Side-chain replacements in a minibinder against a GntR family transcriptional regulator

Target, a GntR family transcriptional regulator: MTTAVKQPPAADRVYTHVKQGVLERRYEGGTLLTEGELAEAVGVSRTPVREALLRLEVEGLIRLYPKKGALVLPVSAQEIADVVETRLLVEEHAARKAVPAPPGLLERLEELLARQKEQAAAGDFAAASVTDRCFHAEIVRSGGNEILSRLYDQLRDRQLRMGVAVMHSHPDRIAHTLAEHGEILDALRAGDADAAVGVVARHVGWFSNLARGEVR

Starting minibinder: SEEEDRKRFERNKARLRRLLKELAEDPDADEDDIEFIEELIKDYAELGQLSASEEEQFLATVEKMRKAKQ

Structure prediction before any mutation:
């Protein structure tokens, strides 16, 4: 038997295609994606499409309507409020625990902030949203609590969607976000836990404005 | 405002219910379309408020389905 580079299973390819489209806002909430359209777009039969859509429905990104397709679900106002509350709880704790900063943390955060600035300037909002989350996740992981890190990771999809939405609807907010990341870094360098927590609270708390529908 | 969003939500729910009534009275409408709209009304009410952009896309999706049947 000859060894060849395998493509991911067809259902995994459909899953990745749809999920990336949803997270990157190529498929907005309210869009109906038919099985036939997805089969054609990915180049597969309908069976792996249905399998992938069932996975996405379990994850809460779509709702299936038999014989009609998959409705892309928005991040609801309640979900946004829940994400903000959870982020404040976890990230304020993590910011305090990150003083004094463990070896390597400041250097990683500096690198992530520089990357985020470049991505935002290039208009690559999907990549900037991923880098934004990485910045906060590094602080959470630096505390060494694996249970807390896994809890925080469950927020990923909604964080990414919220981040992309803000960059599209509130481009003036992008500069403030980058400045606030710099303030967090400055507080951590200074060993000032109260300052770090305060900036995190203001920074994350701003997202409560999204919970009132489209950010205004 | 919260009040404007609530008014838009109630208006759009009423629009979906009118569409359901029209489909139920259309001799050419099939049960799959009726069931689809019934489930959409239920899901729309459970989602709460959508952004204005998301709501426009949702309604456009419903209108596209309606026009395809005429």
């Amino acid at each position: 038997m000859t060894t060849a580079v395998k493509q991911p299973p067809a259902a995994d390819r459909v899953y990745t295609h749809v999920k990336q489209g949803v997270l990157e806002r190529r498929y907005e909430g309210g869009t109906l994606l038919t099985e036939g359209e997805l089969a054609e777009a990915v180049g597969v039969s309908r069976t792996p499409v249905r399998e992938a859509l069932l996975r996405l429905e379990v994850e809460g990104l779509i709702r299936l309507y038999p014989k009609k397709g998959a409705l892309v679900l928005p991040v609801s106002a309640q979900e946004i409020a829940d994400v903000v509350e959870t982020r404040l709880l976890v990230e304020e704790h993590a910011a305090r625990k990150a003083v004094p900063a463990p070896p390597g943390l400041l250097e990683r955060l500096e690198e992530l902030l520089a990357r985020q600035k470049e991505q935002a300037a290039a208009g690559d909002f999907a990549a900037a949203s991923v880098t934004d989350r990485c910045f906060h996740a590094e602080i959470v992981r630096s505390g060494g609590n694996e249970i807390l890190s896994r809890l925080y990771d469950q927020l990923r999809d909604r964080q990414l969607r919220m981040g992309v939405a803000v960059m599209h609807s509130h481009p003036d907010r992008i500069a403030h976000t980058l400045a606030e990341h710099g303030e967090i870094l400055d507080a951590l360098r200074a060993g000032d836990a109260d300052a770090a927590v305060g900036v995190v609270a203001r920074h994350v708390g701003w997202f409560s404005n999204l919970a009132r529908g489209e950010v205004r | 405002s919260e009040e404007e969003d609530r008014k838009r939500f109630e208006r759009n729910k009423a629009r979906l219910r009118r569409l359901l009534k029209e489909l139920a009275e259309d001799p050419d409408a099939d049960e799959d379309d009726i069931e689809f709209i019934e489930e959409l009304i239920k899901d729309y009410a459970e989602l709460g408020q959508l952004s204005a952009s998301e709501e426009e896309q949702f309604l456009a999706t419903v209108e596209k389905m309606r026009k395809a049947k005429q």

All structures here were computed, and the binding outcomes are predictions drawn from those models rather than measurements.

Mutant 1. D32->E was computed against the reference (the best design so far, here the starting one) and came out flat for binding. In binder helix 2, D32 lay against target K67 and formed a salt bridge with it, and glutamate did both as well. The contact apparently tolerated an extra methylene, and D32 was retained.

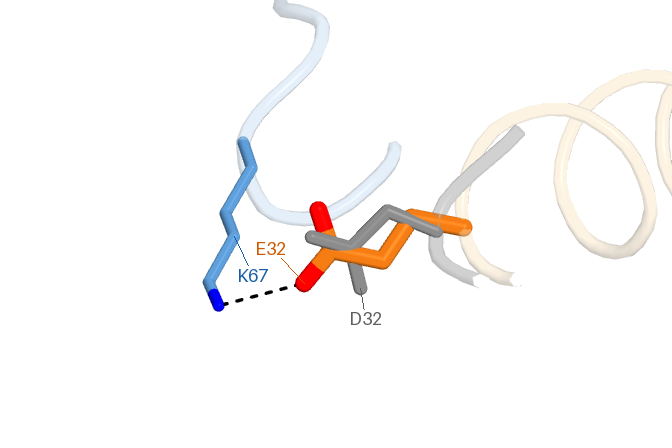
D32->E beside target K67, with the old side chain in gray, the new one in orange and target residues in blue. Only one of the repeated predictions is pictured each time, with dashes for its possible hydrogen bonds; the text counts only contacts that most of the models share.

Mutant 2. Next came L47->S, which lowered the predicted affinity relative to the reference. L47, in helix 2, had rested against target P74, whereas the serine mutant could not be placed reliably on the target. A small polar side chain was probably a poor substitute for leucine against the nonpolar proline ring. L47 stayed.

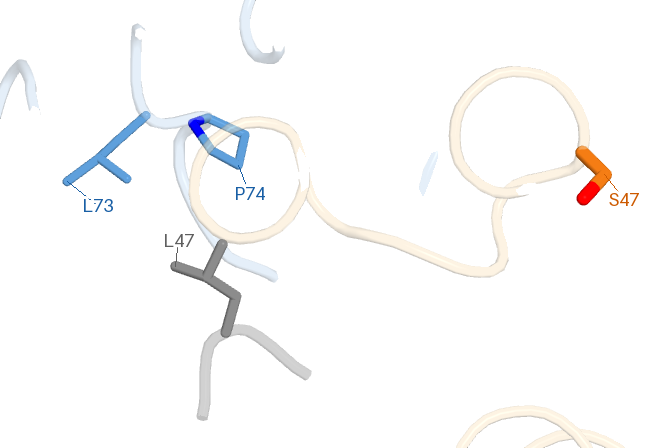
L47->S near target L73 and P74, with the mutant laid onto the earlier design's pose.

Mutant 3. Versus the reference, Q57->N was predicted to bind better. The glutamine in helix 3 had simply leaned on target G30 and T31. Asparagine kept the G30 contact and made hydrogen bonds to target E28, T31 and the backbone of G29. Being one methylene shorter, it seemed to hold the same amide group where these partners could reach it. This mutant became the reference.

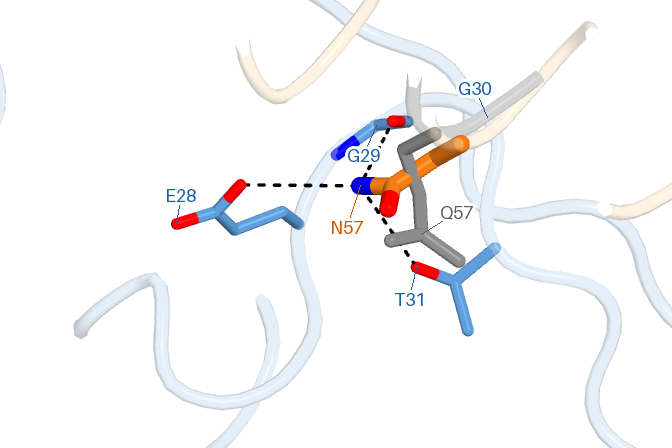
Q57->N with target E28, G29, G30 and T31.

Mutant 4. K64->R in the binder was modeled as likely on par with the reference. The helix 3 lysine had formed a salt bridge with target E37, while arginine, despite having the same charge, only grazed target L32. That suggested the bridge contributed little. K64 was kept.

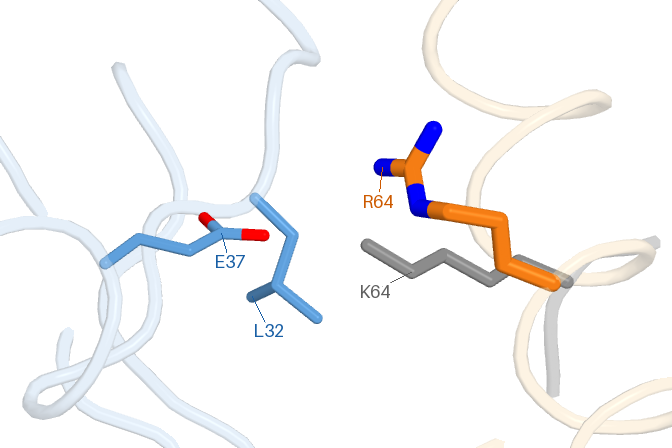
K64->R with target L32 and E37.

Mutant 5. D33->V, within the binding region on helix 2, had a neutral influence on predicted binding. The aspartate had paired with target K68, and valine found no lasting partner. The salt bridges from binder D32 to target K67 and from binder K64 to target E37 also disappeared. These charge pairs may have been worth little, as is common where water competes for them. The reference was unchanged.

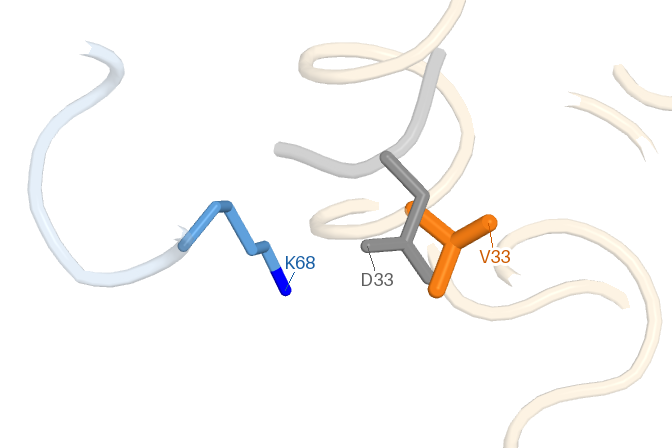
D33->V beside target K68.

Mutant 6. F36->N, computed against the reference, was strongly negative for binding. The helix 2 phenylalanine had nestled against target Y65 and K68, and with asparagine no dependable binding arrangement emerged. A small amide presumably could not replace a broad nonpolar face next to a tyrosine ring and the hydrocarbon part of a lysine. F36 stayed.

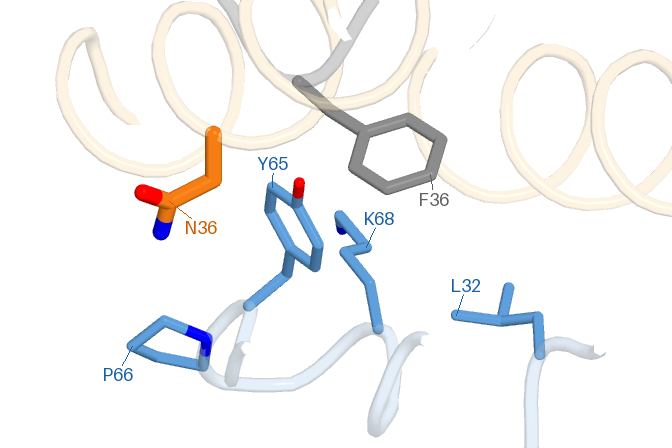
F36->N among target L32, Y65, P66 and K68.

Mutant 7. With F36->I, the expected affinity fell far below that of the reference. Isoleucine was hydrophobic too, yet the complex became too uncertain to show anything replacing the ring's contacts with target Y65 and K68. Nonpolar character alone appeared insufficient, at least in a shorter, beta-branched shape, and the replacement was dropped.

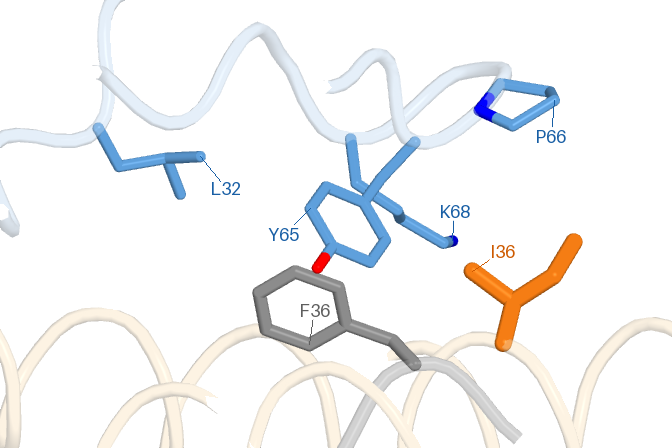
F36->I among target L32, Y65, P66 and K68.

Mutant 8. Compared with the reference, F36->M was predicted to bind much worse. Methionine, although long, flexible and comfortable in a helix, also left the binder without a trustworthy position. Taken together, the three replacements suggested that the patch at target Y65 and K68 needed the size and flat shape of an aromatic ring. F36 was again retained.

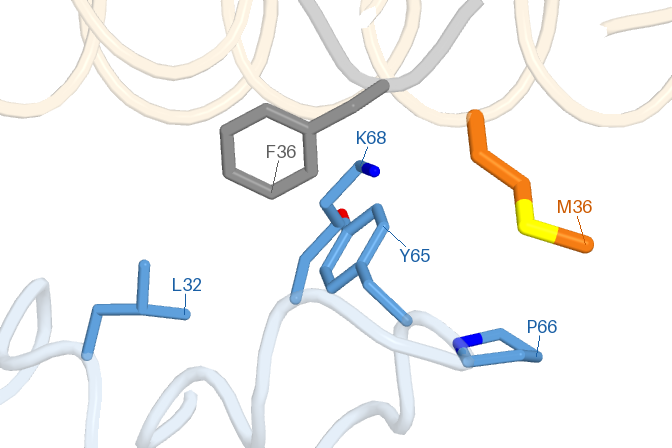
F36->M among target L32, Y65, P66 and K68.

Mutant 9. E54->A made a likely better binder than the reference, according to the prediction. The helix 3 glutamate had touched target G29, whereas alanine met target P74 as the binder shifted. Binder Q49 gained a backbone-to-backbone hydrogen bond with target A77, binder L50 reached target S76, and binder N57 settled against target T31, while the bridge from binder K64 to target E37 was lost. Trading a charged side chain for a methyl group may have let the binder seat more snugly. A54 was carried forward with N57.

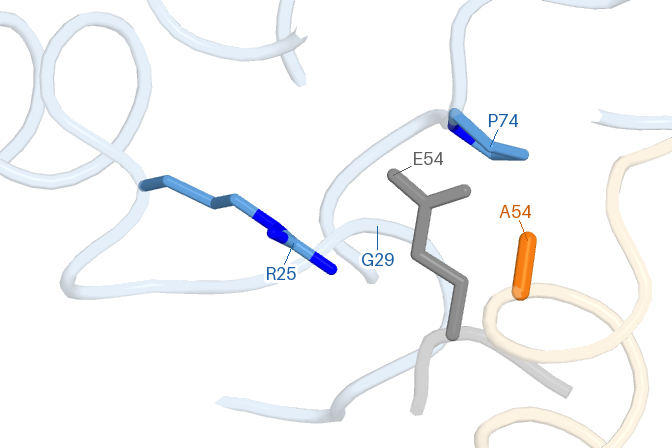
E54->A with target R25, G29 and P74.

Mutant 10. L47->V, within the binding region, strongly disfavored binding in the model. Leucine had contacted target P74, and the valine mutant had no reliable placement. Since both serine and valine fell short here, leucine's reach probably mattered, and hydrophobicity alone was not enough. L47 remained.

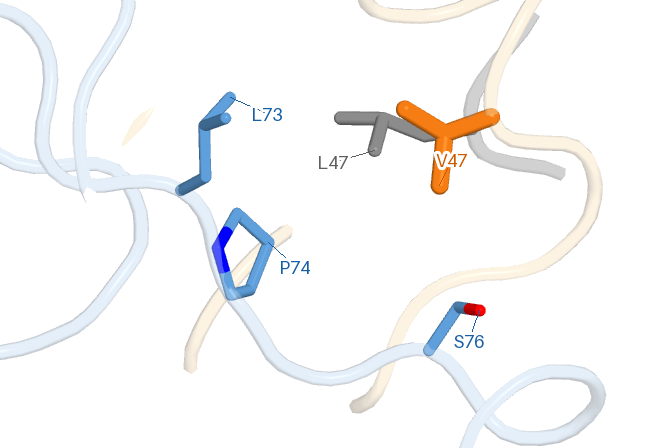
L47->V near target L73, P74 and S76, with the mutant laid onto the earlier design's pose.

Mutant 11. The computed outcome of V62->L against the reference was strongly negative for binding. Neither side chain at this helix 3 position made a persistent target contact, so direct contacts did not explain it. Elsewhere, binder Q49, L50 and A54 lost their respective contacts with target A77, S76 and P74. The larger leucine may have disturbed the binder's own packing and displaced those residues. V62 was kept.

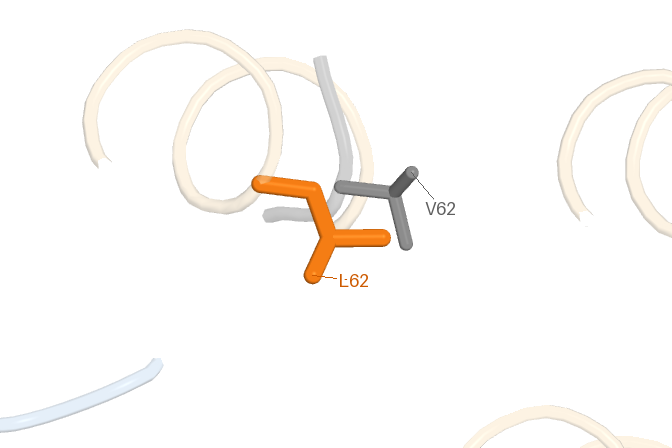
V62->L, with no target residue close enough to be drawn.

Mutant 12. For L40->V, predicted affinity was neither raised nor lowered relative to the reference. The helix 2 leucine had touched target Y65 and L71, and valine kept only Y65. Binder T61 picked up target L71, binder M65 met target L32, and binder S53 hydrogen-bonded to target E214. In exchange, binder A54 left target P74, and binder N57 lost its hydrogen bond to target E28 and its packing against T31. Gains and losses plausibly canceled, and L40 stayed.

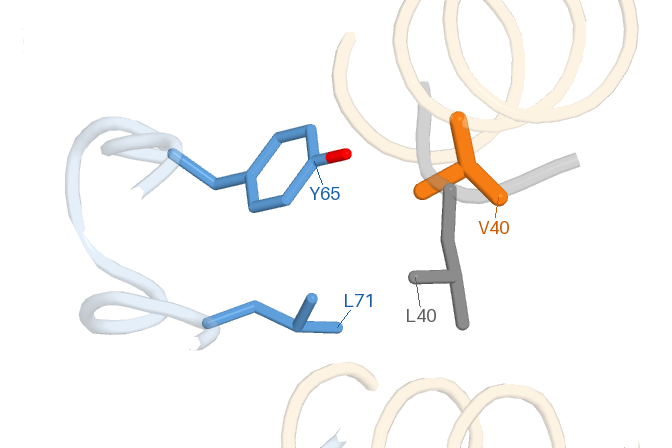
L40->V with target Y65 and L71.

Mutant 13. Versus the reference, Q49->T was expected to bind better. This binder loop residue kept its backbone hydrogen bond to target A77, and threonine added packing against that same alanine. Its compact, branched side chain may have filled the space beside the bond or steadied the loop. T49 joined the reference.

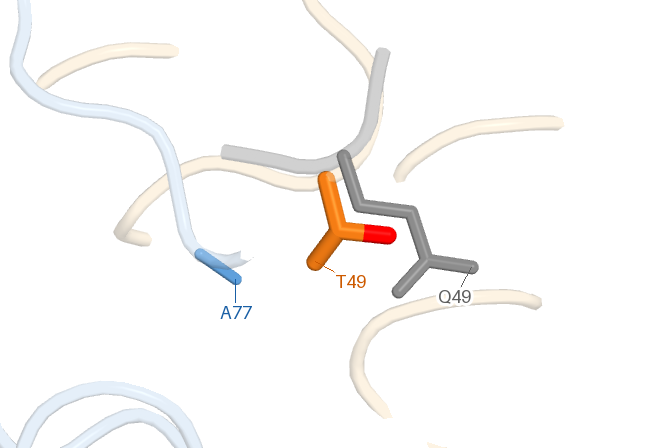
Q49->T beside target A77.

Mutant 14. M65->V in the binder was modeled as a likely improvement in binding over the reference. The helix 3 methionine had no consistent target contact, and valine only brushed target L32 and K68. Such light contact hardly explained the gain, although a smaller, less flexible side chain might have fitted the edge of the interface more easily. V65 was carried forward.

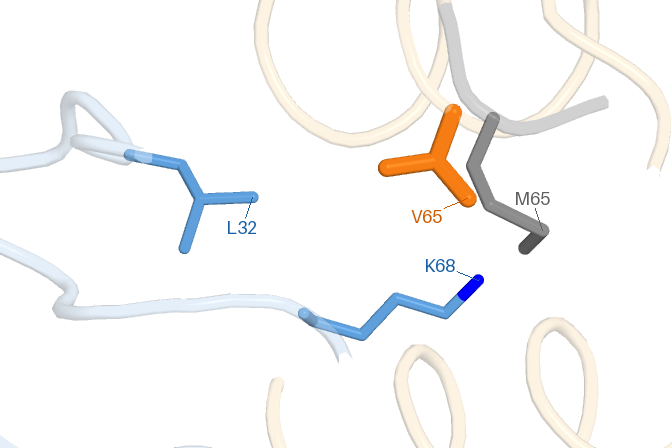
M65->V with target L32 and K68.

Mutant 15. T49->I, in the binder loop at the interface, disfavored predicted binding. Threonine's backbone hydrogen bond and packing with target A77 gave way to an isoleucine contact with target P74, and the binder moved. Binder R11 gained a salt bridge with target E28, binder R15 a hydrogen bond to the target G30 backbone, and binder L40 a contact with target L71. However, binder L50 lost target P74 and S76, and binder D32 lost its bridge to target K67. Glutamine and threonine had both supported the A77 bond, so the wholly nonpolar isoleucine perhaps drew the loop toward the proline instead. T49 was retained.

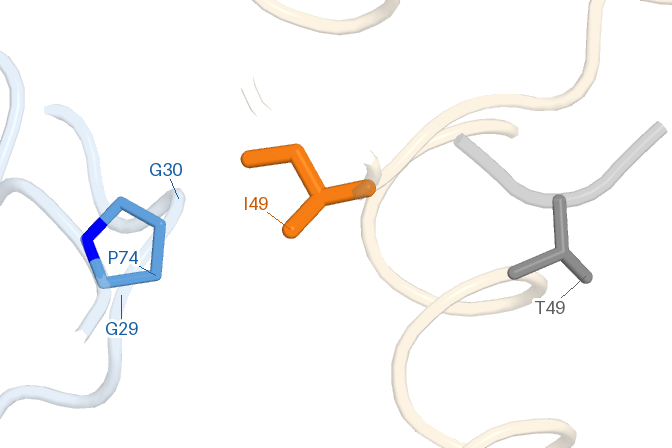
T49->I near target G29, G30 and P74, with the old binder laid onto the new pose.

The best design overall was mutant 14, carrying Q49->T + E54->A + Q57->N + M65->V. It was predicted to bind far better than the starting design, and its interface was modeled with confidence.

Final minibinder: SEEEDRKRFERNKARLRRLLKELAEDPDADEDDIEFIEELIKDYAELGTLSASAEENFLATVEKVRKAKQ

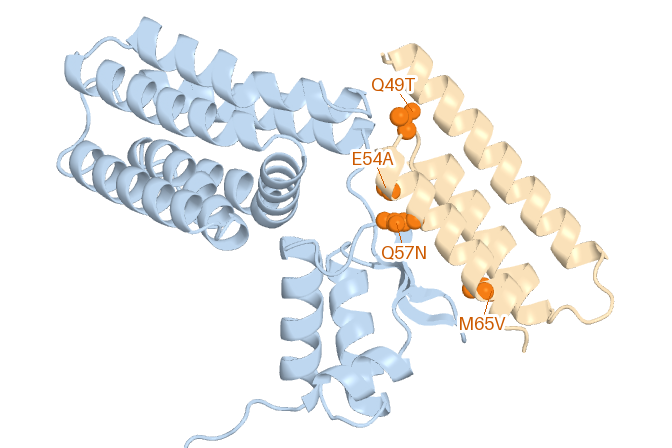
The whole final complex, with the target in pale blue, the binder in pale orange and the side chains that differ from the start as orange spheres.

For this target, the predictions favored an aromatic ring at binder position 36, against target L32, Y65 and K68, and a nonpolar side chain with leucine's reach at 47, against target P74. They also preferred a short amide at binder 57 for hydrogen bonding to the target's E28 to T31 stretch, a small alanine at 54, threonine at 49 beside target A77, and valine over methionine at binder 65. Binder D43 paired with target R63 and Y65, and binder E39, L50, F58 and T61 added packing, though none of these was varied.

The changes to avoid, by the same predictions, were removing the ring at binder 36, shortening 47, placing isoleucine at 49 and enlarging 62 to leucine, even though that position made no lasting target contact. The salt bridges from binder 32, 33 and 64 appeared to matter much less than well-fitted nonpolar contacts and well-placed hydrogen bonds.